Target, R1.BtsI from Bacillota: MKITEGIVHVAMRHFLKSNGWKLIAGQYPGGSDDELTALNIVDPVVARDNSPDPRRHSLGKIVPDLIAYKNDDLLVIEAKPKYSQDDRDKLLYLLSERKHDFYAALEKFATERNHPELLPVSKLNIIPGLAFSASENKFKKDPGFVYIRVSGIFEAFMEGYDWG

Starting minibinder, 91 residues: MLNKEEAEELFKSYDKEIDKFDEEFEKASKKYPGSELSKEVKKQYDKLYEAFAYAYYKFYFKPPDGGYEEVIKEFEEFLKKFKEFMKELKK

Here is the predicted structure of the unmutated complex.
């Protein structure tokens, strides 16, 4: 089976839910209606910018593909058909340079969407993750990342997790 | 009326059937490498994989008001047209 972006999204959600993770936030590719609500992390300075250039607004806005919760671990996952260095760099940027913005957005989201298990957000162990095809054998693993490897809708496994 | 467990088993059967089509595609691609026909067949397989992923997404995460039967009917109609396309190619 060819591993498309849609296959990766469905497979990672199925895998995580089947393994006891609560799906908190997400977005399905293509802008379709989604059961989950997206978590929008915006830069307050960029959000006040009245520029008509949508690229300036996009640069200040980060929307993770999936956020999942289990036992105070919080996965923040980007999904692609193949390993994406850009997604890896985006997650590192989010959790280092934009960490304050992430926590602020997550706290607001948890309050508004009634997720009290996430509060206080300072308790959470935030774990960046990448989901992509299991056939991608050559990529550099980063310490602290988890990887959801997908071979089909019902065939996925997770690497790098279980440091509890 | 299909319950969730019966519908899940149908999607598992579709997954196995699609795996068999992948084997057929690999054989055909070796026989006619680089042809315009091979490119069109690959395009139809890409559409099949996306249609399957979207059908399972609707079933599992966002079922329509028509329930599981509506999702399955839509996908089976797509699958039927795909099979007809593949059958005409073998003539």
């Amino acid at each position: 089976m060819k591993i498309t972006e849609g296959i990766v999204h469905v497979a990672m959600r199925h895998f995580l839910k089947s393994n006891g993770w609560k799906l908190i936030a997400g977005q399905y590719p293509g802008g379709s209606d989604d059961e989950l609500t997206a978590l929008n992390i915006v830069d307050p300075v960029v959000a006040r910018d009245n520029s008509p250039d949508p690229r300036r607004h996009s640069l200040g806005k980060i929307v993770p593909d999936l956020i999942a919760y289990k036992n105070d671990d919080l996965l923040v996952i980007e999904a692609k058909p193949k390993y994406s260095q850009d997604d890896r760099d985006k997650l590192l940027y989010l959790l280092s340079e934009r960490k304050h913005d992430f926590y602020a957005a997550l706290e607001k989201f948890a309050t508004e969407r009634n997720h009290p298990e996430l509060l206080p957000v300072s308790k959470l162990n935030i774990i960046p993750g990448l989901a992509f095809s299991a056939s991608e054998n050559k990529f550099k693993k980063d310490p602290g990342f988890v990887y959801i490897r997908v071979s089909g809708i019902f065939e996925a496994f997770m690497e790098g997790y279980d440091w509890g | 009326m299909l319950n969730k467990e019966e519908a899940e088993e149908l999607f598992k059967s579709y997954d196995k059937e699609i795996d068999k089509f992948d084997e057929e595609f690999e054989k055909a691609s070796k026989k006619y490498p680089g042809s315009e026909l091979s490119k069109e067949v690959k395009k139809q397989y890409d559409k099949l994989y996306e249609a399957f992923a979207y059908a399972y997404y609707k079933f599992y995460f966002k079922p329509p008001d028509g329930g599981y039967e509506e999702v399955i009917k839509e996908f089976e109609e797509f699958l039927k047209k795909f099979k007809e396309f593949m059958k005409e190619l073998k003539k």

The site comprised the target's N-terminus (Met1 to Thr4), a helix face from Gly6 to Ser18, Leu23, loop residues Tyr28 and Asp33 to Glu35, and Ile153 to Glu155. The binder met it with helix 1, helix 2 and the following loop. All structures and outcomes were computed, and nothing was measured. Each design made one substitution in the parent sequence, meaning the best sequence up to that point.

The substitution p.Ala53Phe enlarged a helix 2 residue that lay against target Gly6 and Ile7. Checked in silico, it looked like a downgrade. No reliable binding pose emerged, suggesting that the ring had no room so close to the target helix.

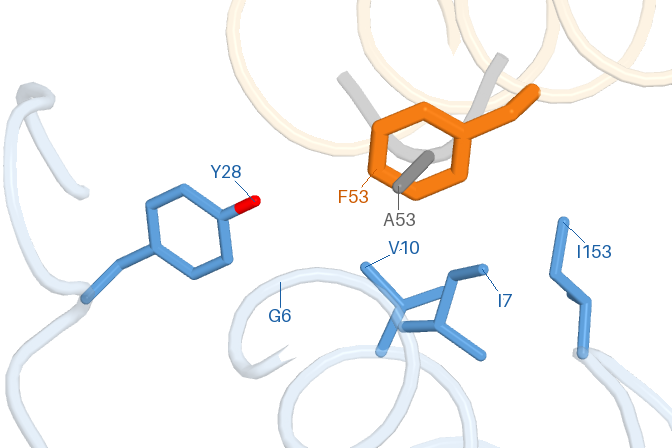
The p.Ala53Phe site, with the old side chain in gray, the new one in orange and target Gly6, Ile7, Val10, Tyr28 and Ile153 in blue. These views use one predicted model apiece and draw its polar contacts as dashes; a bond that most other predictions lack is treated as absent in the text.

In p.Tyr49Leu, the outgoing helix 2 tyrosine had rested on target Lys2. Tighter binding was computed, and this design became the parent sequence. Leu49 touched target Met1, Lys2 and Thr4, while binder Ile18 gained contact with Met1 and binder Glu50 stopped packing against Thr4. The smaller, branched side chain probably fitted the target's N-terminus more closely than the ring had.

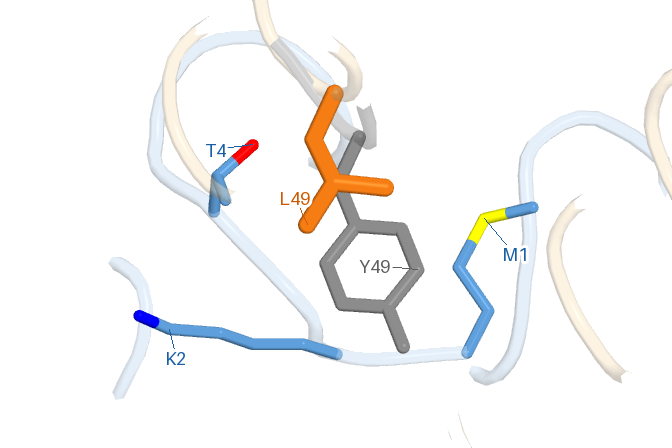
Binder p.Tyr49Leu beside target Met1, Lys2 and Thr4.

Next, p.Leu49Asp put a charge where leucine had met target Met1, Lys2 and Thr4. Against the parent sequence, the computed outcome was negative for binding. The binder could not be placed with confidence, plausibly because a carboxylate is costly to bury and cannot replace nonpolar packing.

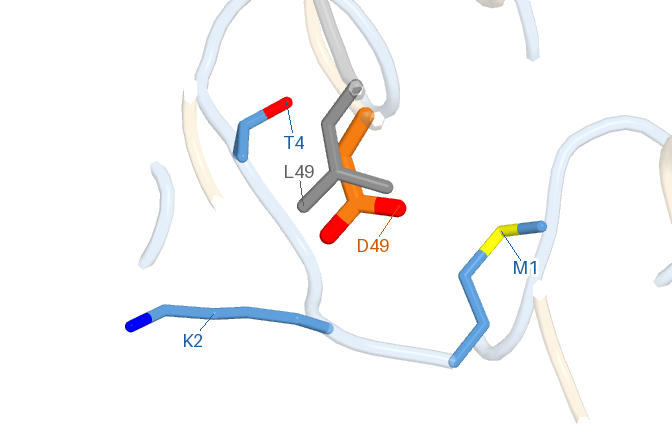
Binder p.Leu49Asp beside target Met1, Lys2 and Thr4.

On helix 1, p.Glu8Asn replaced a glutamate that only grazed target His14 and Phe154. This binder was predicted to match the parent sequence and was not carried forward. Asn8 still brushed Phe154, and the position seemed too peripheral for the lost charge to matter.

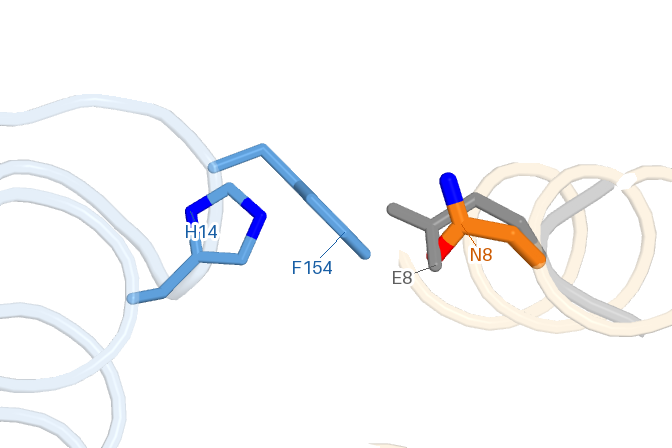
Binder p.Glu8Asn near target His14 and Phe154.

The p.Tyr54Gln design removed a helix 2 ring that, in this parent sequence, lightly touched target Tyr28 and Asp33. In silico it looked like a wash, so tyrosine stayed. Gln54 lay against Tyr28, suggesting that an aromatic side chain was optional here.

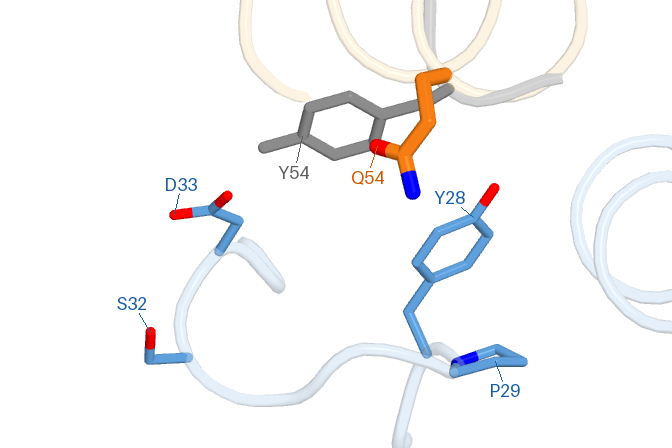
Binder p.Tyr54Gln with target Tyr28, Pro29, Ser32 and Asp33.

With p.Ala53Glu, a longer, acidic side chain replaced the methyl facing target Gly6 and Ile7. The calculation gave weaker binding. There was no dependable pose to inspect, but both the added bulk and a charge beside a nonpolar surface could have contributed.

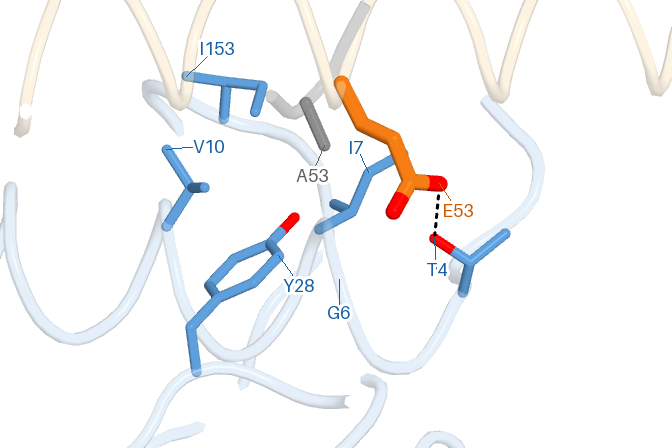
Binder p.Ala53Glu among target Thr4, Gly6, Ile7, Val10, Tyr28 and Ile153.

The substitution p.Asp19Lys reversed the charge of a helix 1 residue that scarcely reached target Met1. The computed comparison was positive for binding, and Lys19 joined Leu49 in the parent sequence. Lysine packed against Met1 and formed a salt bridge with target Glu155. These gains apparently outweighed two costs: binder Asp15 now sat near the like-charged Glu155, and binder Phe52 lost contact with Met1.

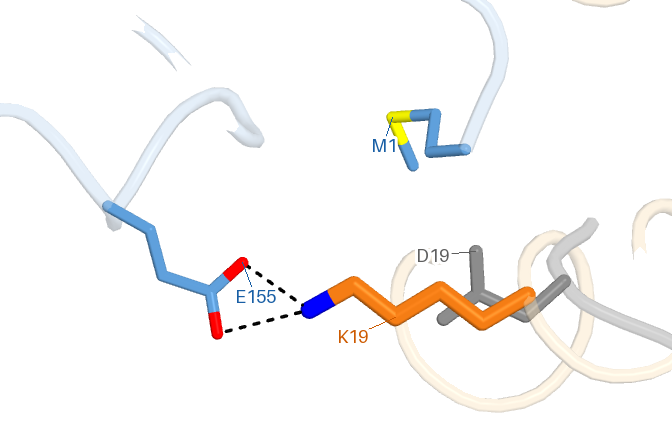
Binder p.Asp19Lys with target Met1 and Glu155.

In helix 2, p.Glu50Asn replaced a glutamate that had originally hydrogen-bonded to target Thr4 but by now had no steady contact. The design was predicted to outbind the parent sequence and took its place. Asn50 hydrogen-bonded to Thr4, binder Tyr45 gained contact with target Lys2, and binder Phe61 reached target Leu23. The shorter, neutral amide was probably better placed to pair with the threonine.

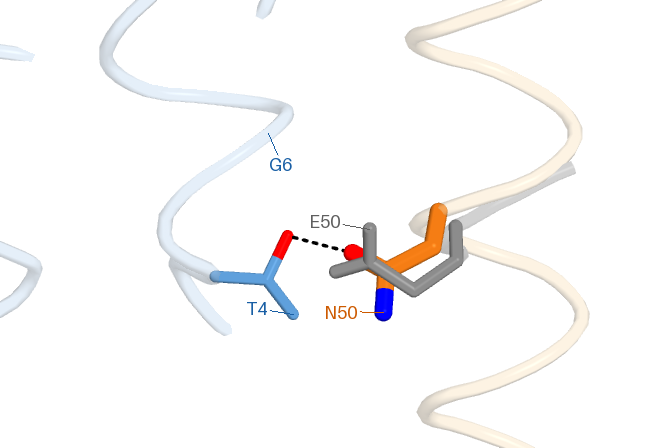
Binder p.Glu50Asn beside target Thr4 and Gly6.

The p.Phe52Met design exchanged a helix 2 ring resting on target Ile153 for a flexible chain. Checked in silico, it looked like a large downgrade. Met52 still touched Ile153, and binder Phe11, Asp46 and Leu49 gained packing with target Phe154, Lys2 and Ile7, respectively. Binder Asp15 lost target Phe154, and binder Tyr60 lost target His14. These mixed changes did not explain so large a drop, though the rigid ring may have helped seat the helices.

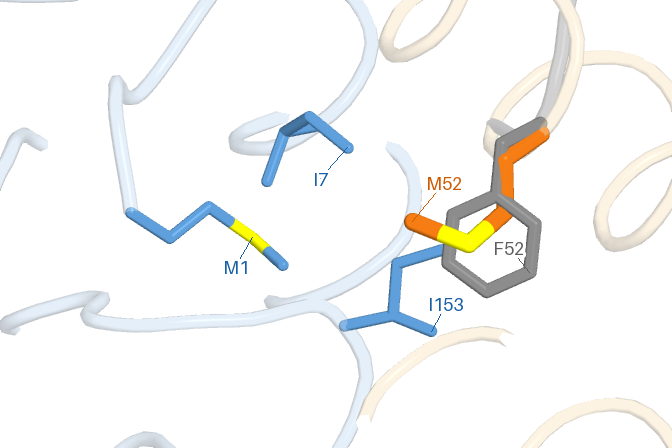
Binder p.Phe52Met with target Met1, Ile7 and Ile153.

At the end of helix 2, p.Phe61Ala removed a ring that contacted target Arg13, Lys17, Leu23 and Glu35. This binder was predicted to underperform the parent sequence by a wide margin. Ala61 kept only Glu35, and binder Tyr60 lost target His14, although binder Tyr57 gained a hydrogen bond to the backbone of target Asp34. A methyl presumably could not cover the surface formed by the leucine and the carbon stems of the charged residues.

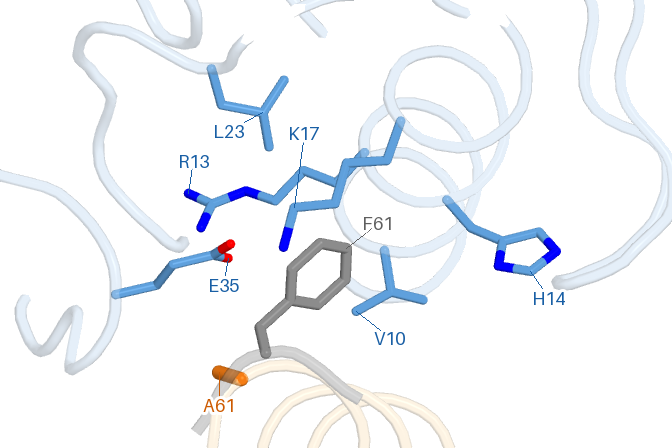
Binder p.Phe61Ala among target Val10, Arg13, His14, Lys17, Leu23 and Glu35.

With p.Phe52Val, a short, branched residue replaced the ring on target Ile153. Much weaker binding was computed. Val52 made no lasting target contact, while binder Tyr60 picked up target Phe154. Valine was probably too short, and together with the methionine result this suggested that shape mattered as well as hydrophobicity.

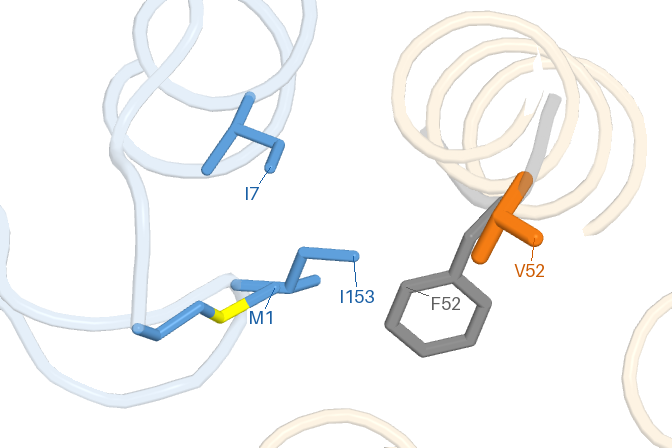
Binder p.Phe52Val with target Met1, Ile7 and Ile153.

The substitution p.Leu49Val shortened the side chain lying on target Met1, Lys2 and Thr4. Relative to the parent sequence, the computed effect on binding was negative. Val49 kept Thr4 and touched target Ile7 but gave up Met1 and Lys2, while binder Asp46 and Asn50 gained packing on Lys2 and Thr4, respectively. Leucine's reach toward the terminus, and perhaps its greater preference for helices, seemed to count for more.

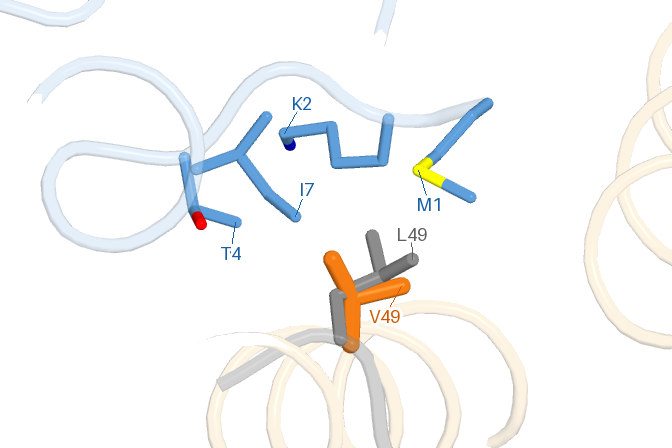
Binder p.Leu49Val beside target Met1, Lys2, Thr4 and Ile7.

In p.Ala53Ile, the alanine against target Gly6 and Ile7 became a beta-branched hydrophobic residue. The binder was predicted to fall far short of the parent sequence. No trustworthy pose was found, and since isoleucine is uncharged, crowding was the likely cause.

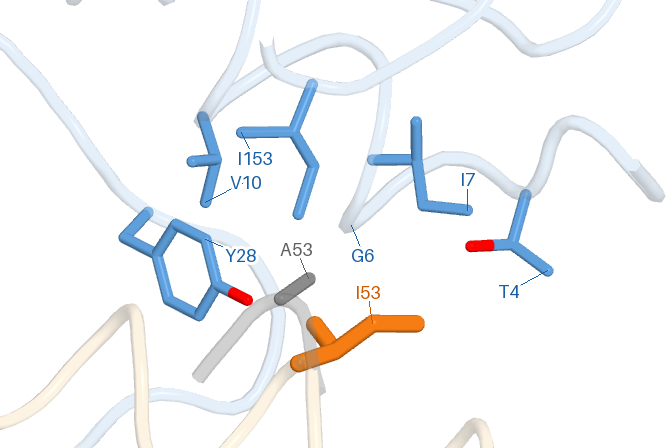
Binder p.Ala53Ile among target Thr4, Gly6, Ile7, Val10, Tyr28 and Ile153.

The p.Lys19His design replaced the lysine that touched target Met1 and paired with target Glu155. In silico it looked like a step down. His19 kept Met1 but made no salt bridge. Histidine is shorter and mostly neutral, so this result, like the earlier comparison with aspartate, pointed to the value of a positive charge that could reach Glu155.

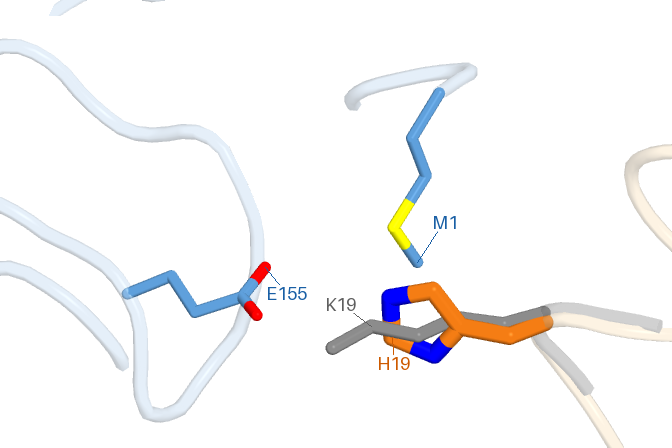
Binder p.Lys19His with target Met1 and Glu155.

On helix 1, p.Asp22Ile replaced an aspartate that packed against target Met1 and hydrogen-bonded to its backbone. Computed binding was far weaker. Ile22 retained the packing without the hydrogen bond, binder Ile18 lost Met1, and binder Tyr45 lost target Lys2. The aspartate may have held the target's N-terminus in position for these other contacts.

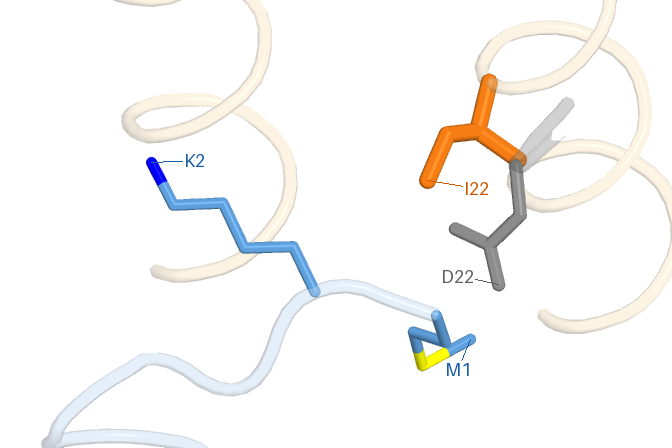
Binder p.Asp22Ile beside target Met1 and Lys2.

With p.Tyr45Ala, helix 2 gave up a ring that leaned on target Lys2. The computed comparison with the parent sequence was unfavorable for binding. Ala45 had no consistent target contact, although binder Asn50 gained packing on target Thr4. The ring had probably provided a useful surface for the lysine's carbon chain.

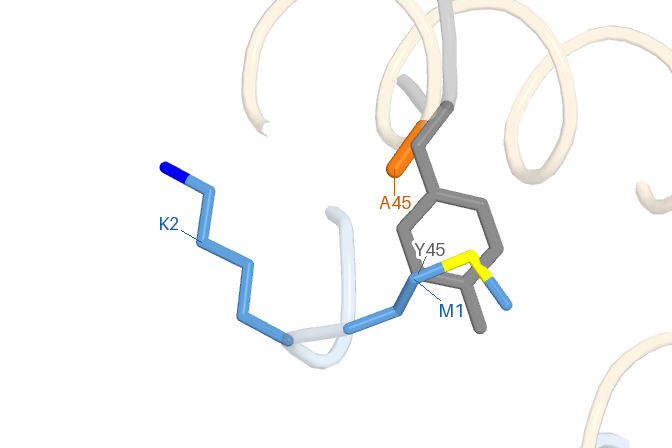
Binder p.Tyr45Ala beside target Met1 and Lys2.

The substitution p.Ala53Leu placed a larger, helix-friendly residue where alanine met target Gly6 and Ile7. This binder was predicted to underperform the parent sequence severely. Its pose was uncertain, as with phenylalanine, glutamate and isoleucine, making size the likeliest shared problem.

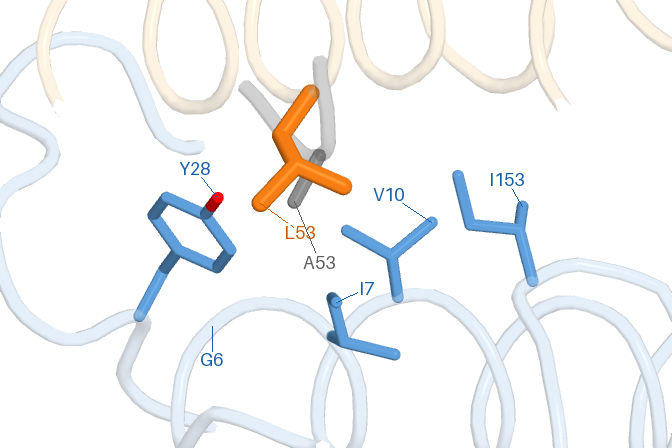
Binder p.Ala53Leu among target Gly6, Ile7, Val10, Tyr28 and Ile153.

In p.Tyr60Glu, an acid replaced a helix 2 ring lying across target His14 and Lys17. Checked in silico, it looked about even and was not adopted. Glu60 formed a salt bridge with Lys17, while binder Tyr45 lost contact with target Lys2. The new charge pair may have roughly offset the lost packing.

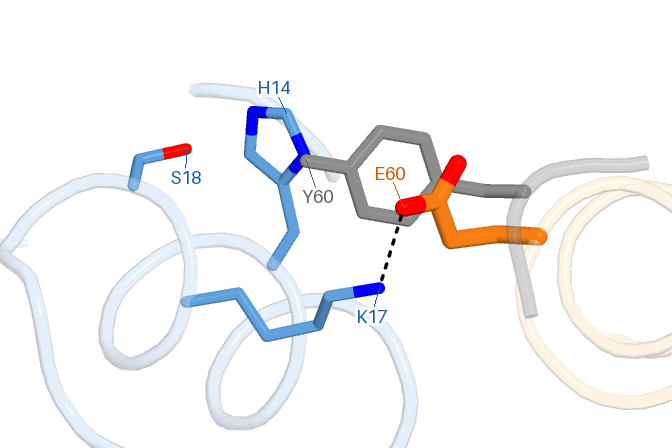
Binder p.Tyr60Glu with target His14, Lys17 and Ser18.

The best design overall carried p.Asp19Lys, p.Tyr49Leu and p.Glu50Asn. It was predicted to bind far better than the starting minibinder, with moderate confidence in the modelled interface.

Its sequence: MLNKEEAEELFKSYDKEIKKFDEEFEKASKKYPGSELSKEVKKQYDKLLNAFAYAYYKFYFKPPDGGYEEVIKEFEEFLKKFKEFMKELKK

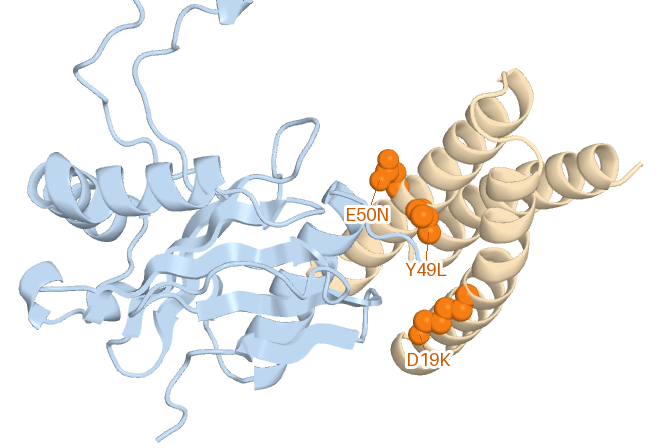
The final complex, with the target in pale blue, the binder in pale orange and the side chains that differ from the start as orange spheres.

Taken together, the predictions favored a binder that held the target's N-terminus with both packing and polar contacts. On helix 2, that meant leucine at 49 against target Met1, Lys2 and Thr4, in preference to tyrosine, valine or aspartate. They also favored asparagine at 50 to hydrogen-bond with Thr4, and tyrosine over alanine at 45 beside Lys2. On helix 1, they favored aspartate at 22 for the backbone of target Met1, and a long, positive side chain at 19 for target Glu155.

Further along helix 2, the predictions favored phenylalanine at 52 against target Ile153, alanine at 53 against target Gly6 and Ile7, and phenylalanine at 61 among target Arg13, Lys17, Leu23 and Glu35. Binder positions 8, 54 and 60 each tolerated the one polar replacement tried. The changes to avoid most, by predicted cost, were enlarging Ala53, removing the ring at 52 or 61, and trading the hydrogen-bonding Asp22 for a hydrophobic side chain.